Tuning a helical minibinder against a CopC domain protein

The target is a CopC domain-containing protein from Alphaproteobacteria, and the sequence used here may be just one domain of it. The site is a methionine-rich stretch of beta strands, with charged residues on and around it. The binder is a 71-residue minibinder with two helices.

Target sequence: MKNFGTFQKAIALAVGLSLSASLAMAHEGKMMTMPANGATVAANTKVMHLMFDAPMKITTVTMTDPRGKTMKVKGPAANQAVKVWEGQLPRLAAGAYKIDWRGMSPDGHAMNGTFGFNVGR

Starting binder: SLYALWYERLQVLVPLWDKYTELWRRLEAAEGDEEREAELRRAIRKVKRKMAKVVAELAEIQILIAEEENQ

Here is the predicted structure of the unmutated complex.
Amino acid sequence: MKNFGTFQKAIALAVGLSLSASLAMAHEGKMMTMPANGATVAANTKVMHLMFDAPMKITTVTMTDPRGKTMKVKGPAANQAVKVWEGQLPRLAAGAYKIDWRGMSPDGHAMNGTFGFNVGR
Amino acid sequence: SLYALWYERLQVLVPLWDKYTELWRRLEAAEGDEEREAELRRAIRKVKRKMAKVVAELAEIQILIAEEENQ
């Protein structure tokens, strides 16, 4: 049996840190991620989000698992400019994950970013 | 379902994010107008608090989903 109280405290702490980090990163109102950079989430987290201040054509999103293996994250195709990009996640083993994304802004400039999150047991 | 509830709360977050990003853009455009800057900063704080509440709700629903899957 998992220690439910400890698990909830870890998620609550991670959510609090994620919220603060997300809103700090959103200080200029440019971008927000869910999970936030450095957040801890549950293994059954099914989706991730990139939220932008203007529609973005996302060309690639890759996830690097704790073993260093990479995979593409499925989401809206690059011919669809979106302000909220929802990516589908597989079942996640515990550990540290990294997301790398690339896209194109409305004025045609290439954009990219990286953030990480942790999966708890 | 808990997934349906989660997506319903996400739909609340999206327009708040839109408002938040617009308020920041307006704040940048209002540089030098101290009264307008103060008003916009108050509006930004108000939206930020609303967003914070919704993000916390999303996280709590995610915990409940995890608990169901571990049953």
């Amino acid at each position: 049996m998992k220690n439910f109280g400890t698990f909830q405290k870890a998620i609550a702490l991670a959510v609090g840190l994620s919220l603060s980090a997300s809103l700090a990163m959103a200080h200029e109102g440019k971008m927000m991620t869910m999970p936030a950079n450095g957040a801890t989430v549950a293994a059954n987290t099914k989706v991730m989000h990139l939220m932008f201040d203007a529609p973005m054509k996302i060309t690639t999103v890759t996830m690097t698992d704790p073993r260093g293996k990479t995979m593409k994250v499925k989401g809206p195709a690059a011919n669809q400019a979106v302000k909220v990009w929802e990516g589908q996640l597989p079942r996640l083993a515990a550990g540290a994950y990294k997301i790398d994304w690339r896209g194109m802004s409305p004025d045609g400039h290439a954009m990219n970013g990286t953030f990480g999150f942790n999966v708890g047991r | 379902s808990l997934y349906a509830l989660w997506y319903e709360r996400l739909q609340v977050l999206v327009p708040l994010w839109d408002k938040y990003t617009e308020l920041w853009r307006r704040l940048e455009a209002a540089e030098g107008d101290e009264e307008r800057e103060a008003e916009l900063r108050r509006a930004i704080r108000k939206v930020k608090r609303k967003m914070a509440k919704v993000v916390a709700e999303l996280a709590e629903i995610q915990i409940l989903i995890a608990e169901e899957e571990n049953q």

Every structure and binding outcome here is predicted by computer, not measured.

At the start, the binder's first helix lies across the strands. Its W6 rests on target V47 and H49, while its W17 settles among target G29 to M32, M51 and F52 and hydrogen bonds to the F52 backbone. The second helix meets the target's N-terminal stretch and the loop holding N44 and K46. Each variant is made from the best design so far, called the template, and compared with it. All substitutions are in the binder.

With L10F, the design is expected to be a much stronger binder. The leucine, in the first helix, touches only target H49, whereas phenylalanine also reaches M34, M51 and V84. The binder shifts, bringing its Y20 against target E28 and breaking the salt bridge from its E69 to target K46. The broad ring probably covers this largely nonpolar patch more fully. This variant becomes the template.

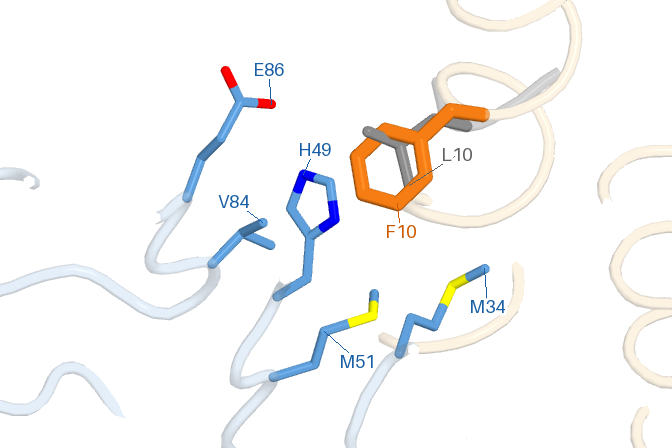
L10F beside target M34, H49, M51, V84 and E86, with the old side chain in gray, the new one in orange and target residues in blue. Here and below, any dashes link polar atoms that lie close in one sampled model; a bond that most other predictions lack is treated as absent in the text.

K48V makes the design much less likely to bind, by the model. In the template, this second-helix lysine forms a salt bridge with target E28. Valine sits against target L23 instead, and binder Y20 also loses its hydrogen bond and packing with E28. Letting go of E28 may contribute, though that need not mean the salt bridge itself is essential.

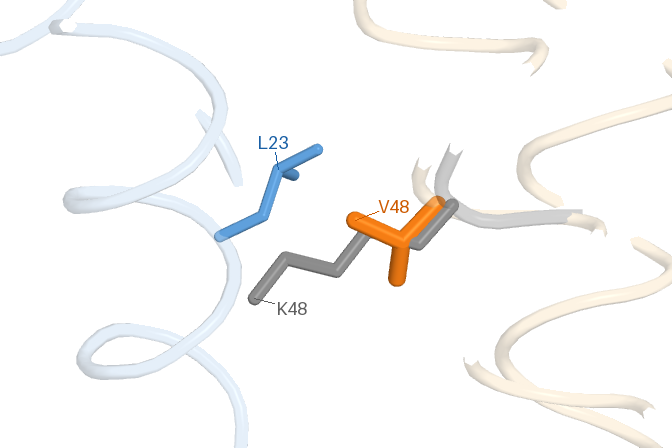
K48V near target L23, with the old binder laid onto the new pose.

L58W is expected to give a much weaker binder. Both side chains lean on target M34 from the second helix, but in the variant binder W6 leaves target H49 and binder Y7 leaves target E86. The bulky tryptophan may disturb the seating of the neighboring helix.

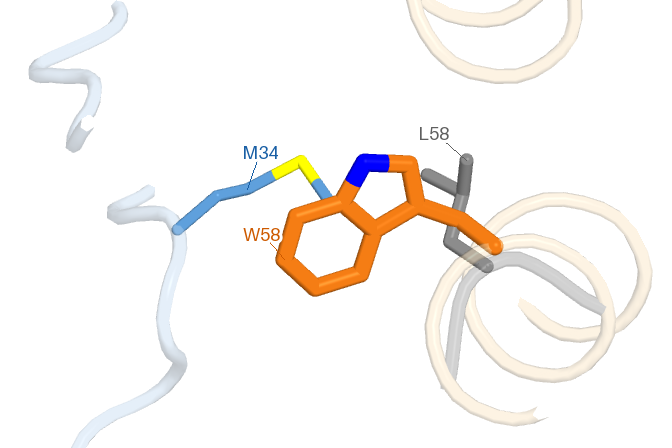
L58W next to target M34.

By the model, W6L is far less likely to bind. The tryptophan covers target V47 and H49, and with leucine the binder cannot be placed reliably on the target. Leucine is presumably too small to stand in for that wide, flat ring system.

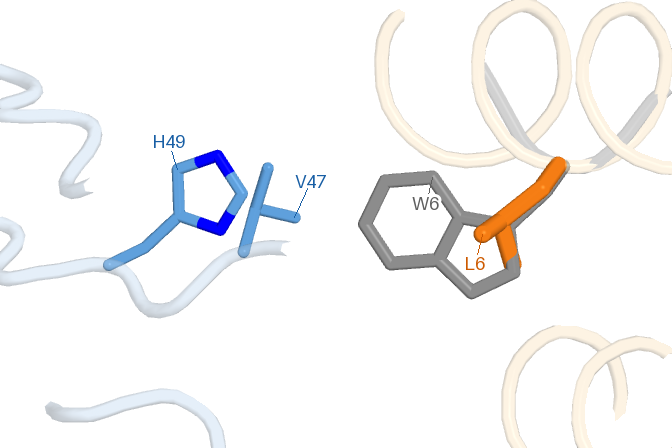
W6L with target V47 and H49, the variant laid onto the template's pose.

The F10Y variant is expected to be a much weaker binder. Phenylalanine sits among target M34, H49, M51 and V84, while tyrosine leaves the complex with no dependable arrangement. The only difference is a hydroxyl group, which may be crowded here or buried without a hydrogen-bonding partner. The template still carries L10F alone.

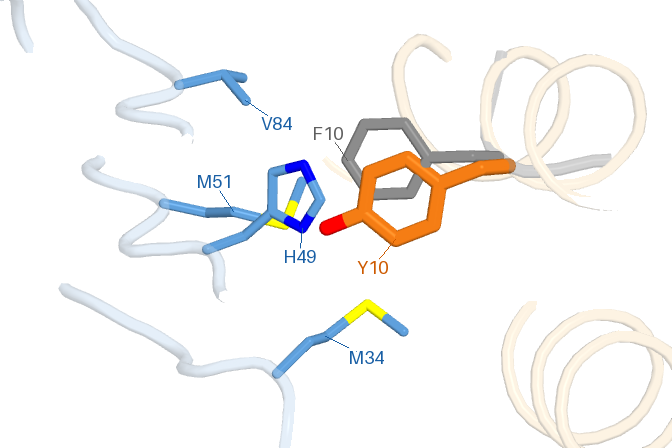
F10Y among target M34, H49, M51 and V84, the variant laid onto the template's pose.

Y3D+Y7R is more likely to bind, by the model. Binder Y3 lies against target K46, which the aspartate only grazes. At position 7, arginine replaces tyrosine's hydrogen bond and packing with a salt bridge to the same partner, target E86. Elsewhere, binder Q62 gains a hydrogen bond to the backbone of target N44 and binder E69 regains its bridge to K46, although binder L58 leaves target M34. Better charge pairing is a plausible reason, but neither substitution can be credited alone. Both enter the template.

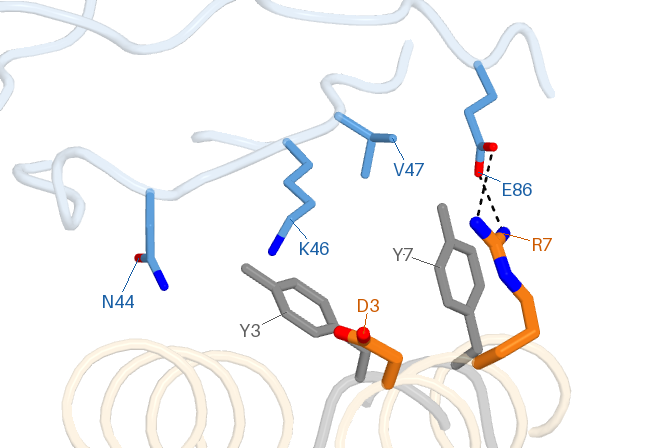
Y3D+Y7R with target N44, K46, V47 and E86.

I63R leaves the design about as likely to bind, by the model. In the current pose, neither isoleucine nor arginine at this second-helix position keeps a lasting contact with the target, which fits the lack of effect. The template keeps I63.

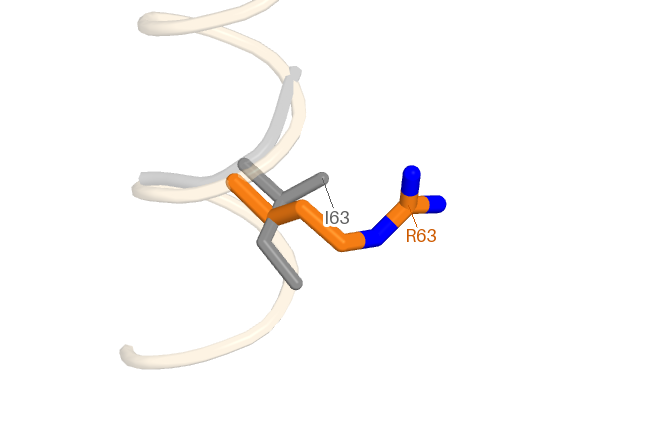
I63R, with no target residue close enough to be drawn.

P15A is expected to make a stronger binder. Neither residue is in steady touch with the target, so the contacts do not explain the gain. Proline lacks the backbone NH that a helix uses for hydrogen bonding, and alanine may steady the first helix between binder F10 and W17. P15A joins L10F, Y3D and Y7R in the template.

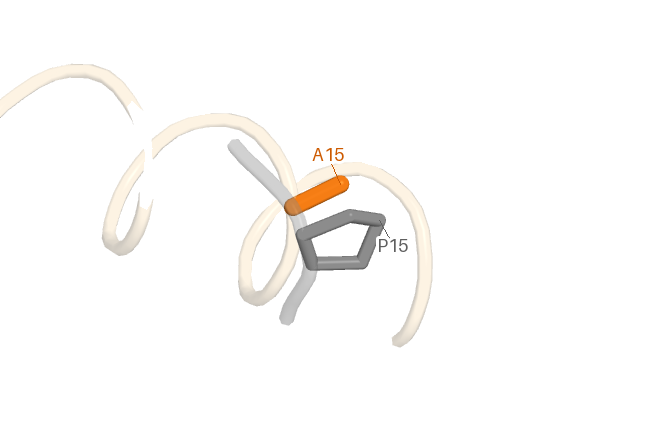
P15A, with no target residue near enough to appear.

W24N+E69Q is less likely to bind, by the model. Binder W24 rests on target M25 and G29, whereas asparagine just brushes E28 and G29. At the other end of the interface, glutamine trades the salt bridge with target K46 for a hydrogen bond to target N44. The pose moves, and binder Y20 stops packing against E28. Either the lost ring or the lost charge could be responsible.

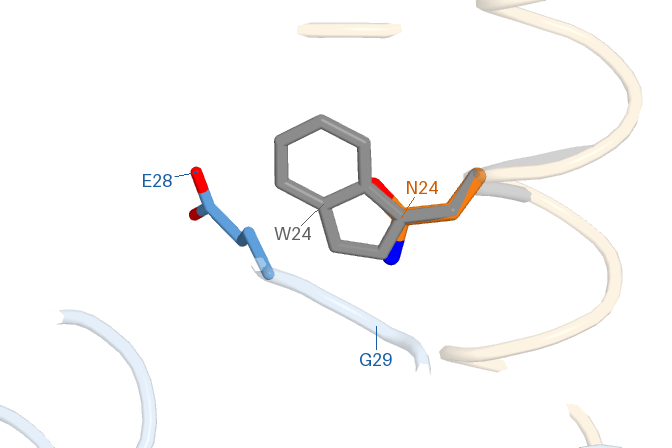
W24N near target E28 and G29, with the old binder laid onto the new pose.

With R7F+V14K, the design is expected to be a weaker binder. Phenylalanine gives up the salt bridge to target E86 and finds no stable partner, while lysine still touches target V84 as valine does. Binder W6 also slips off target V47, and binder Q62 off target T45. The missing charge pair is a likely cost, though a lysine beside a nonpolar residue may add to it.

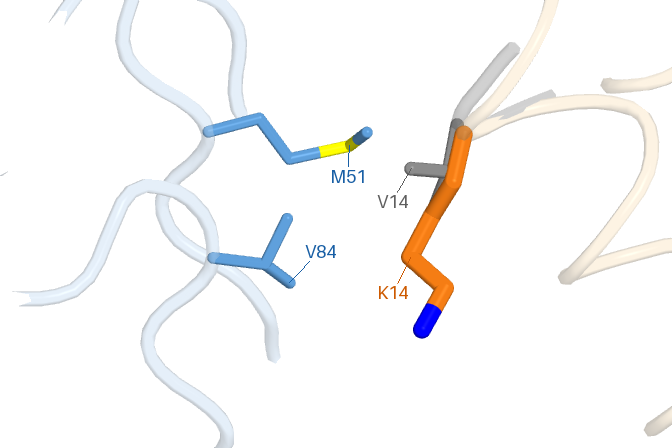
V14K beside target M51 and V84.

L13Y is much less likely to bind, by the model. Leucine lies on target M34 and M51, and tyrosine keeps both while adding M32. The only contact lost is between binder Q62 and target T45, so the contacts hardly explain such a large drop. Perhaps the methionines suit a compact, wholly nonpolar side chain better.

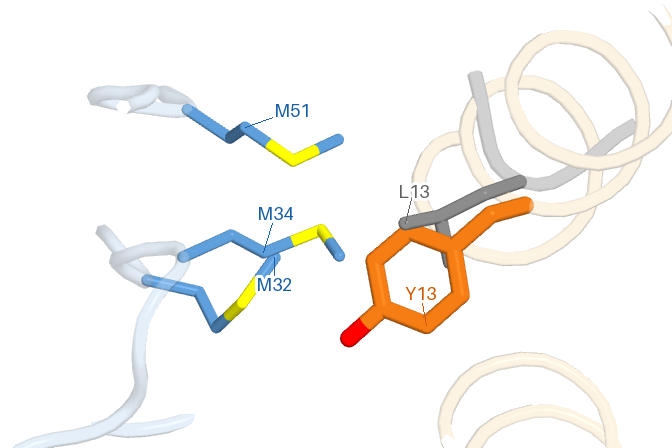
L13Y against target M32, M34 and M51.

Y20F+K48E is expected to be about as strong a binder as the template. Both the hydrogen bond from binder Y20 and the salt bridge from binder K48 to target E28 disappear. In a shifted pose, phenylalanine rests on target G29 and glutamate skims target L23. The links to E28 are therefore dispensable in this combination, possibly because the new pose compensates, and their loss alone is an incomplete explanation for K48V. The pair is not carried forward.

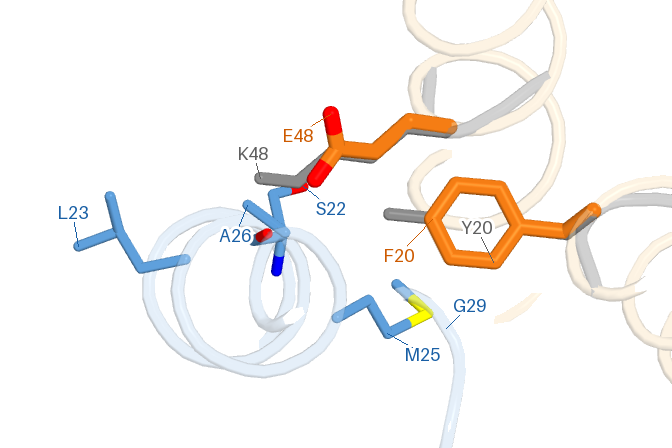
Y20F+K48E with target S22, L23, M25, A26 and G29, the old binder laid onto the new pose.

By the model, W17F+T21L is far less likely to bind. Phenylalanine keeps tryptophan's contacts with target M31, M32, M51 and F52, but loses K30 and has no ring NH to donate to the F52 backbone. Leucine at 21 keeps threonine's contact with target D53 and adds K30. Binder L13 also leaves target M51, and binder Y20 leaves target E28. The backbone hydrogen bond may help position the whole helix, but its loss cannot be separated from the effect of T21L.

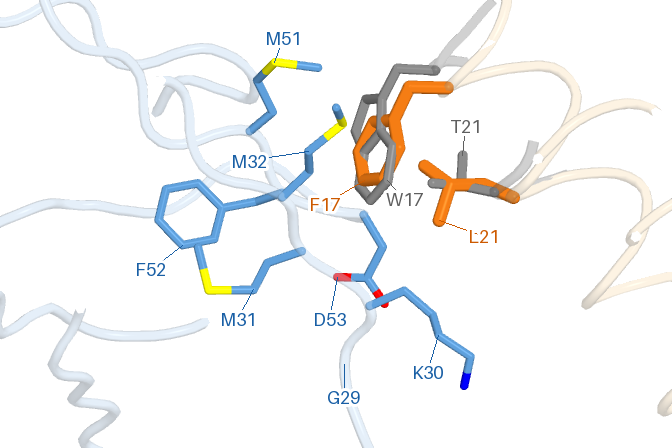
W17F+T21L among target G29 to M32 and M51 to D53.

R7E+F10I is expected to be a much weaker binder. In the template, R7 pairs with target E86 and F10 covers target H49 and V84, but the variant has no trustworthy placement. Glutamate would face a like charge, and isoleucine would offer less flat surface than the ring, so either or both could be at fault.

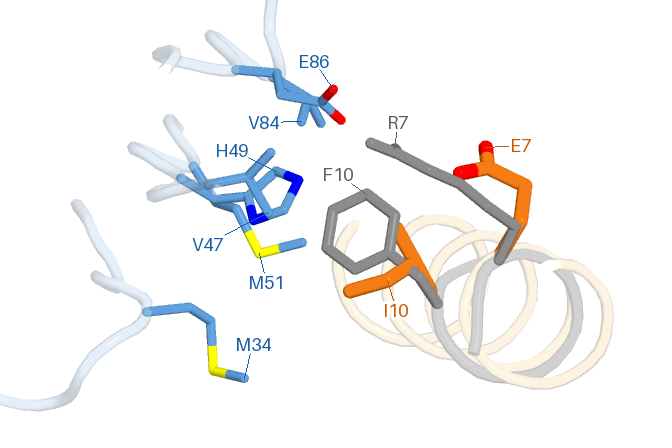
R7E+F10I with target M34, V47, H49, M51, V84 and E86, the variant laid onto the template's pose.

Y20L makes the design less likely to bind, by the model. Tyrosine both lies against target E28 and hydrogen bonds to it, while leucine holds on to nothing consistently. As the binder shifts, its W24 moves from target M25 and G29 to K30, and its K48 parts from E28. Since phenylalanine is tolerated here alongside K48E, the ring may matter more than the hydroxyl.

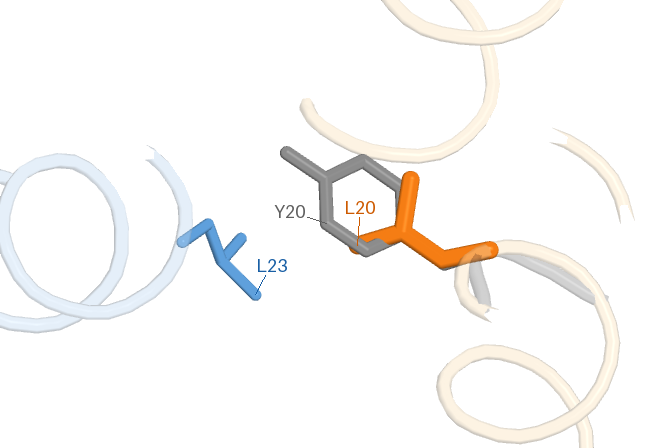
Y20L near target L23, with the old binder laid onto the new pose.

A much weaker binder is expected from L13E. Leucine nestles against target M34 and M51, and with glutamate the prediction settles on no reliable complex. Burying a charge against methionines probably costs it its surrounding water with little in return.

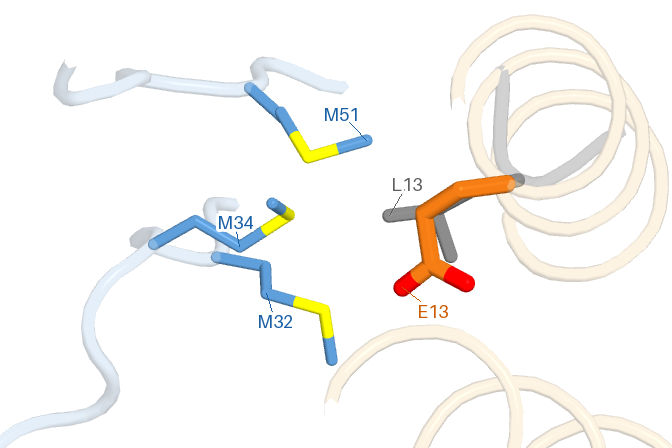
L13E by target M32, M34 and M51, the variant laid onto the template's pose.

The W24R variant is less likely to bind, by the model. Where tryptophan covers target M25 and G29, arginine scarcely reaches G29, and binder Y20 and K48 both lose hold of target E28. Glycine leaves the backbone exposed, and a rigid, flat ring probably lies on it better than a flexible, charged chain.

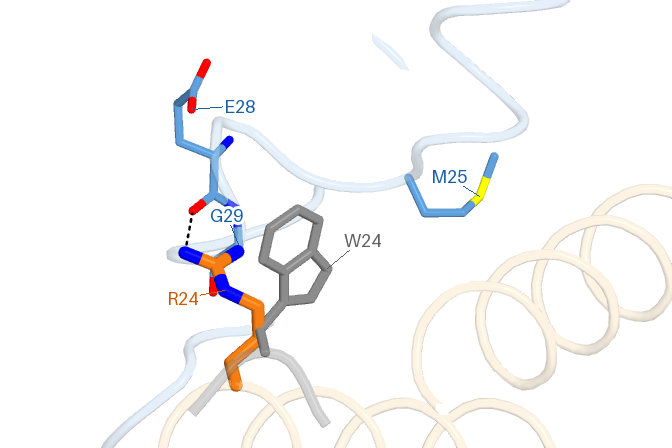
W24R with target M25, E28 and G29.

W24N+Q62D is expected to be a far weaker binder. Asparagine again makes only glancing contact with target G29. Binder Q62 hydrogen bonds to target N44, including its backbone, and lies against N44 and T45, while the shorter aspartate hardly reaches N44. The drop exceeds that for W24N+E69Q on the same template, suggesting that Q62D costs more than E69Q, although neither is tested alone.

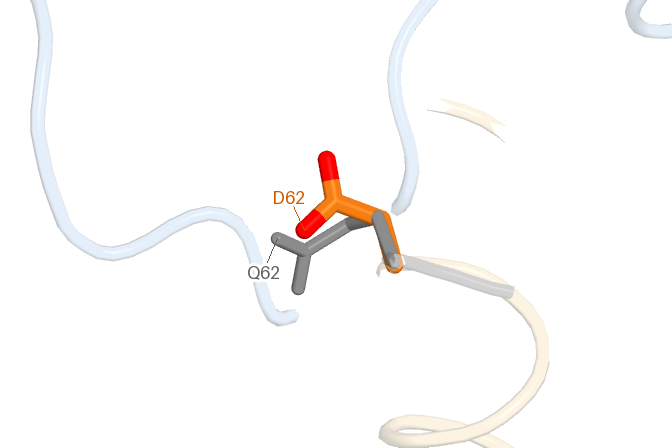
Q62D, with the old binder laid onto the new pose and no target residue close enough to be drawn.

D18Q is about as likely to bind as the template, by the model. The aspartate's salt bridge to target K83 goes, and glutamine forms nothing lasting in its place. This charge pair seems to add little, perhaps because water competes for both partners. The template keeps D18.

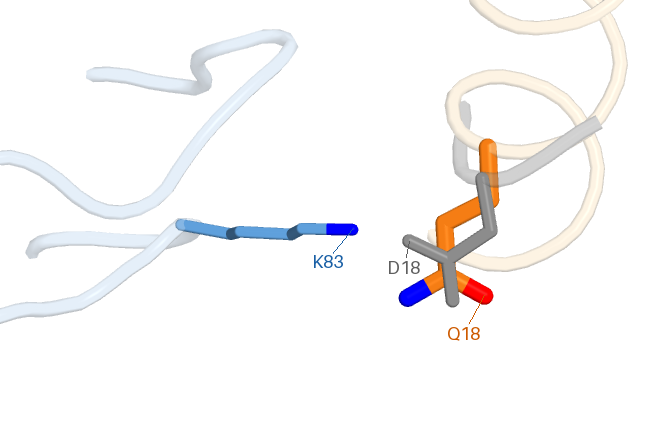
D18Q near target K83.

The best design overall is Y3D+Y7R+L10F+P15A. It is expected to be a much stronger binder than the starting design, and its interface is predicted with confidence.

Final binder: SLDALWRERFQVLVALWDKYTELWRRLEAAEGDEEREAELRRAIRKVKRKMAKVVAELAEIQILIAEEENQ

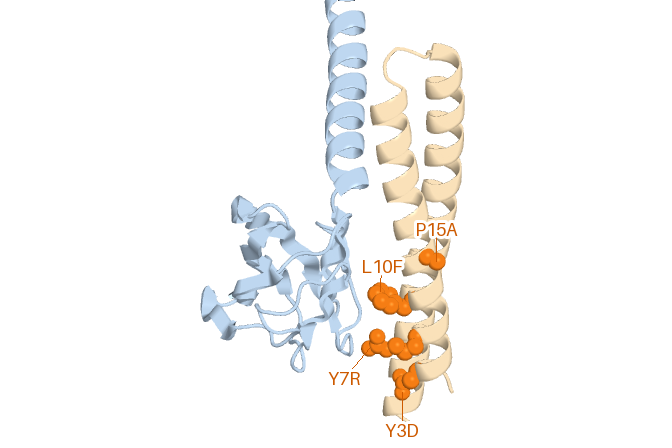
The whole final complex, with the target in pale blue, the binder in pale orange and the side chains of Y3D, Y7R, L10F and P15A as orange spheres.

The predictions favor a binder whose first helix lays well-fitted nonpolar side chains across the target's strands. That means tryptophan at 6 for target V47, phenylalanine at 10 for target H49 and V84, and leucine at 13 for target M34 and M51. Tryptophan at 17, hydrogen bonded to the backbone of target F52, also looks important, though it is changed only in a pair. Aromatic rings at 20 and 24 suit the target's M25, E28 and G29, and alanine is preferred to proline at 15 even without a steady contact.

Among polar contacts, paired substitutions point to arginine at 7 facing target E86, adopted together with aspartate at 3, and to glutamine at 62 reaching target N44 and T45. The salt bridge from binder D18 appears optional, and position 63 accepts arginine. The predictions argue against tyrosine at 10 or 13, glutamate at 13, leucine at 6 or 20, polar replacements at 24, valine at 48 and tryptophan at 58.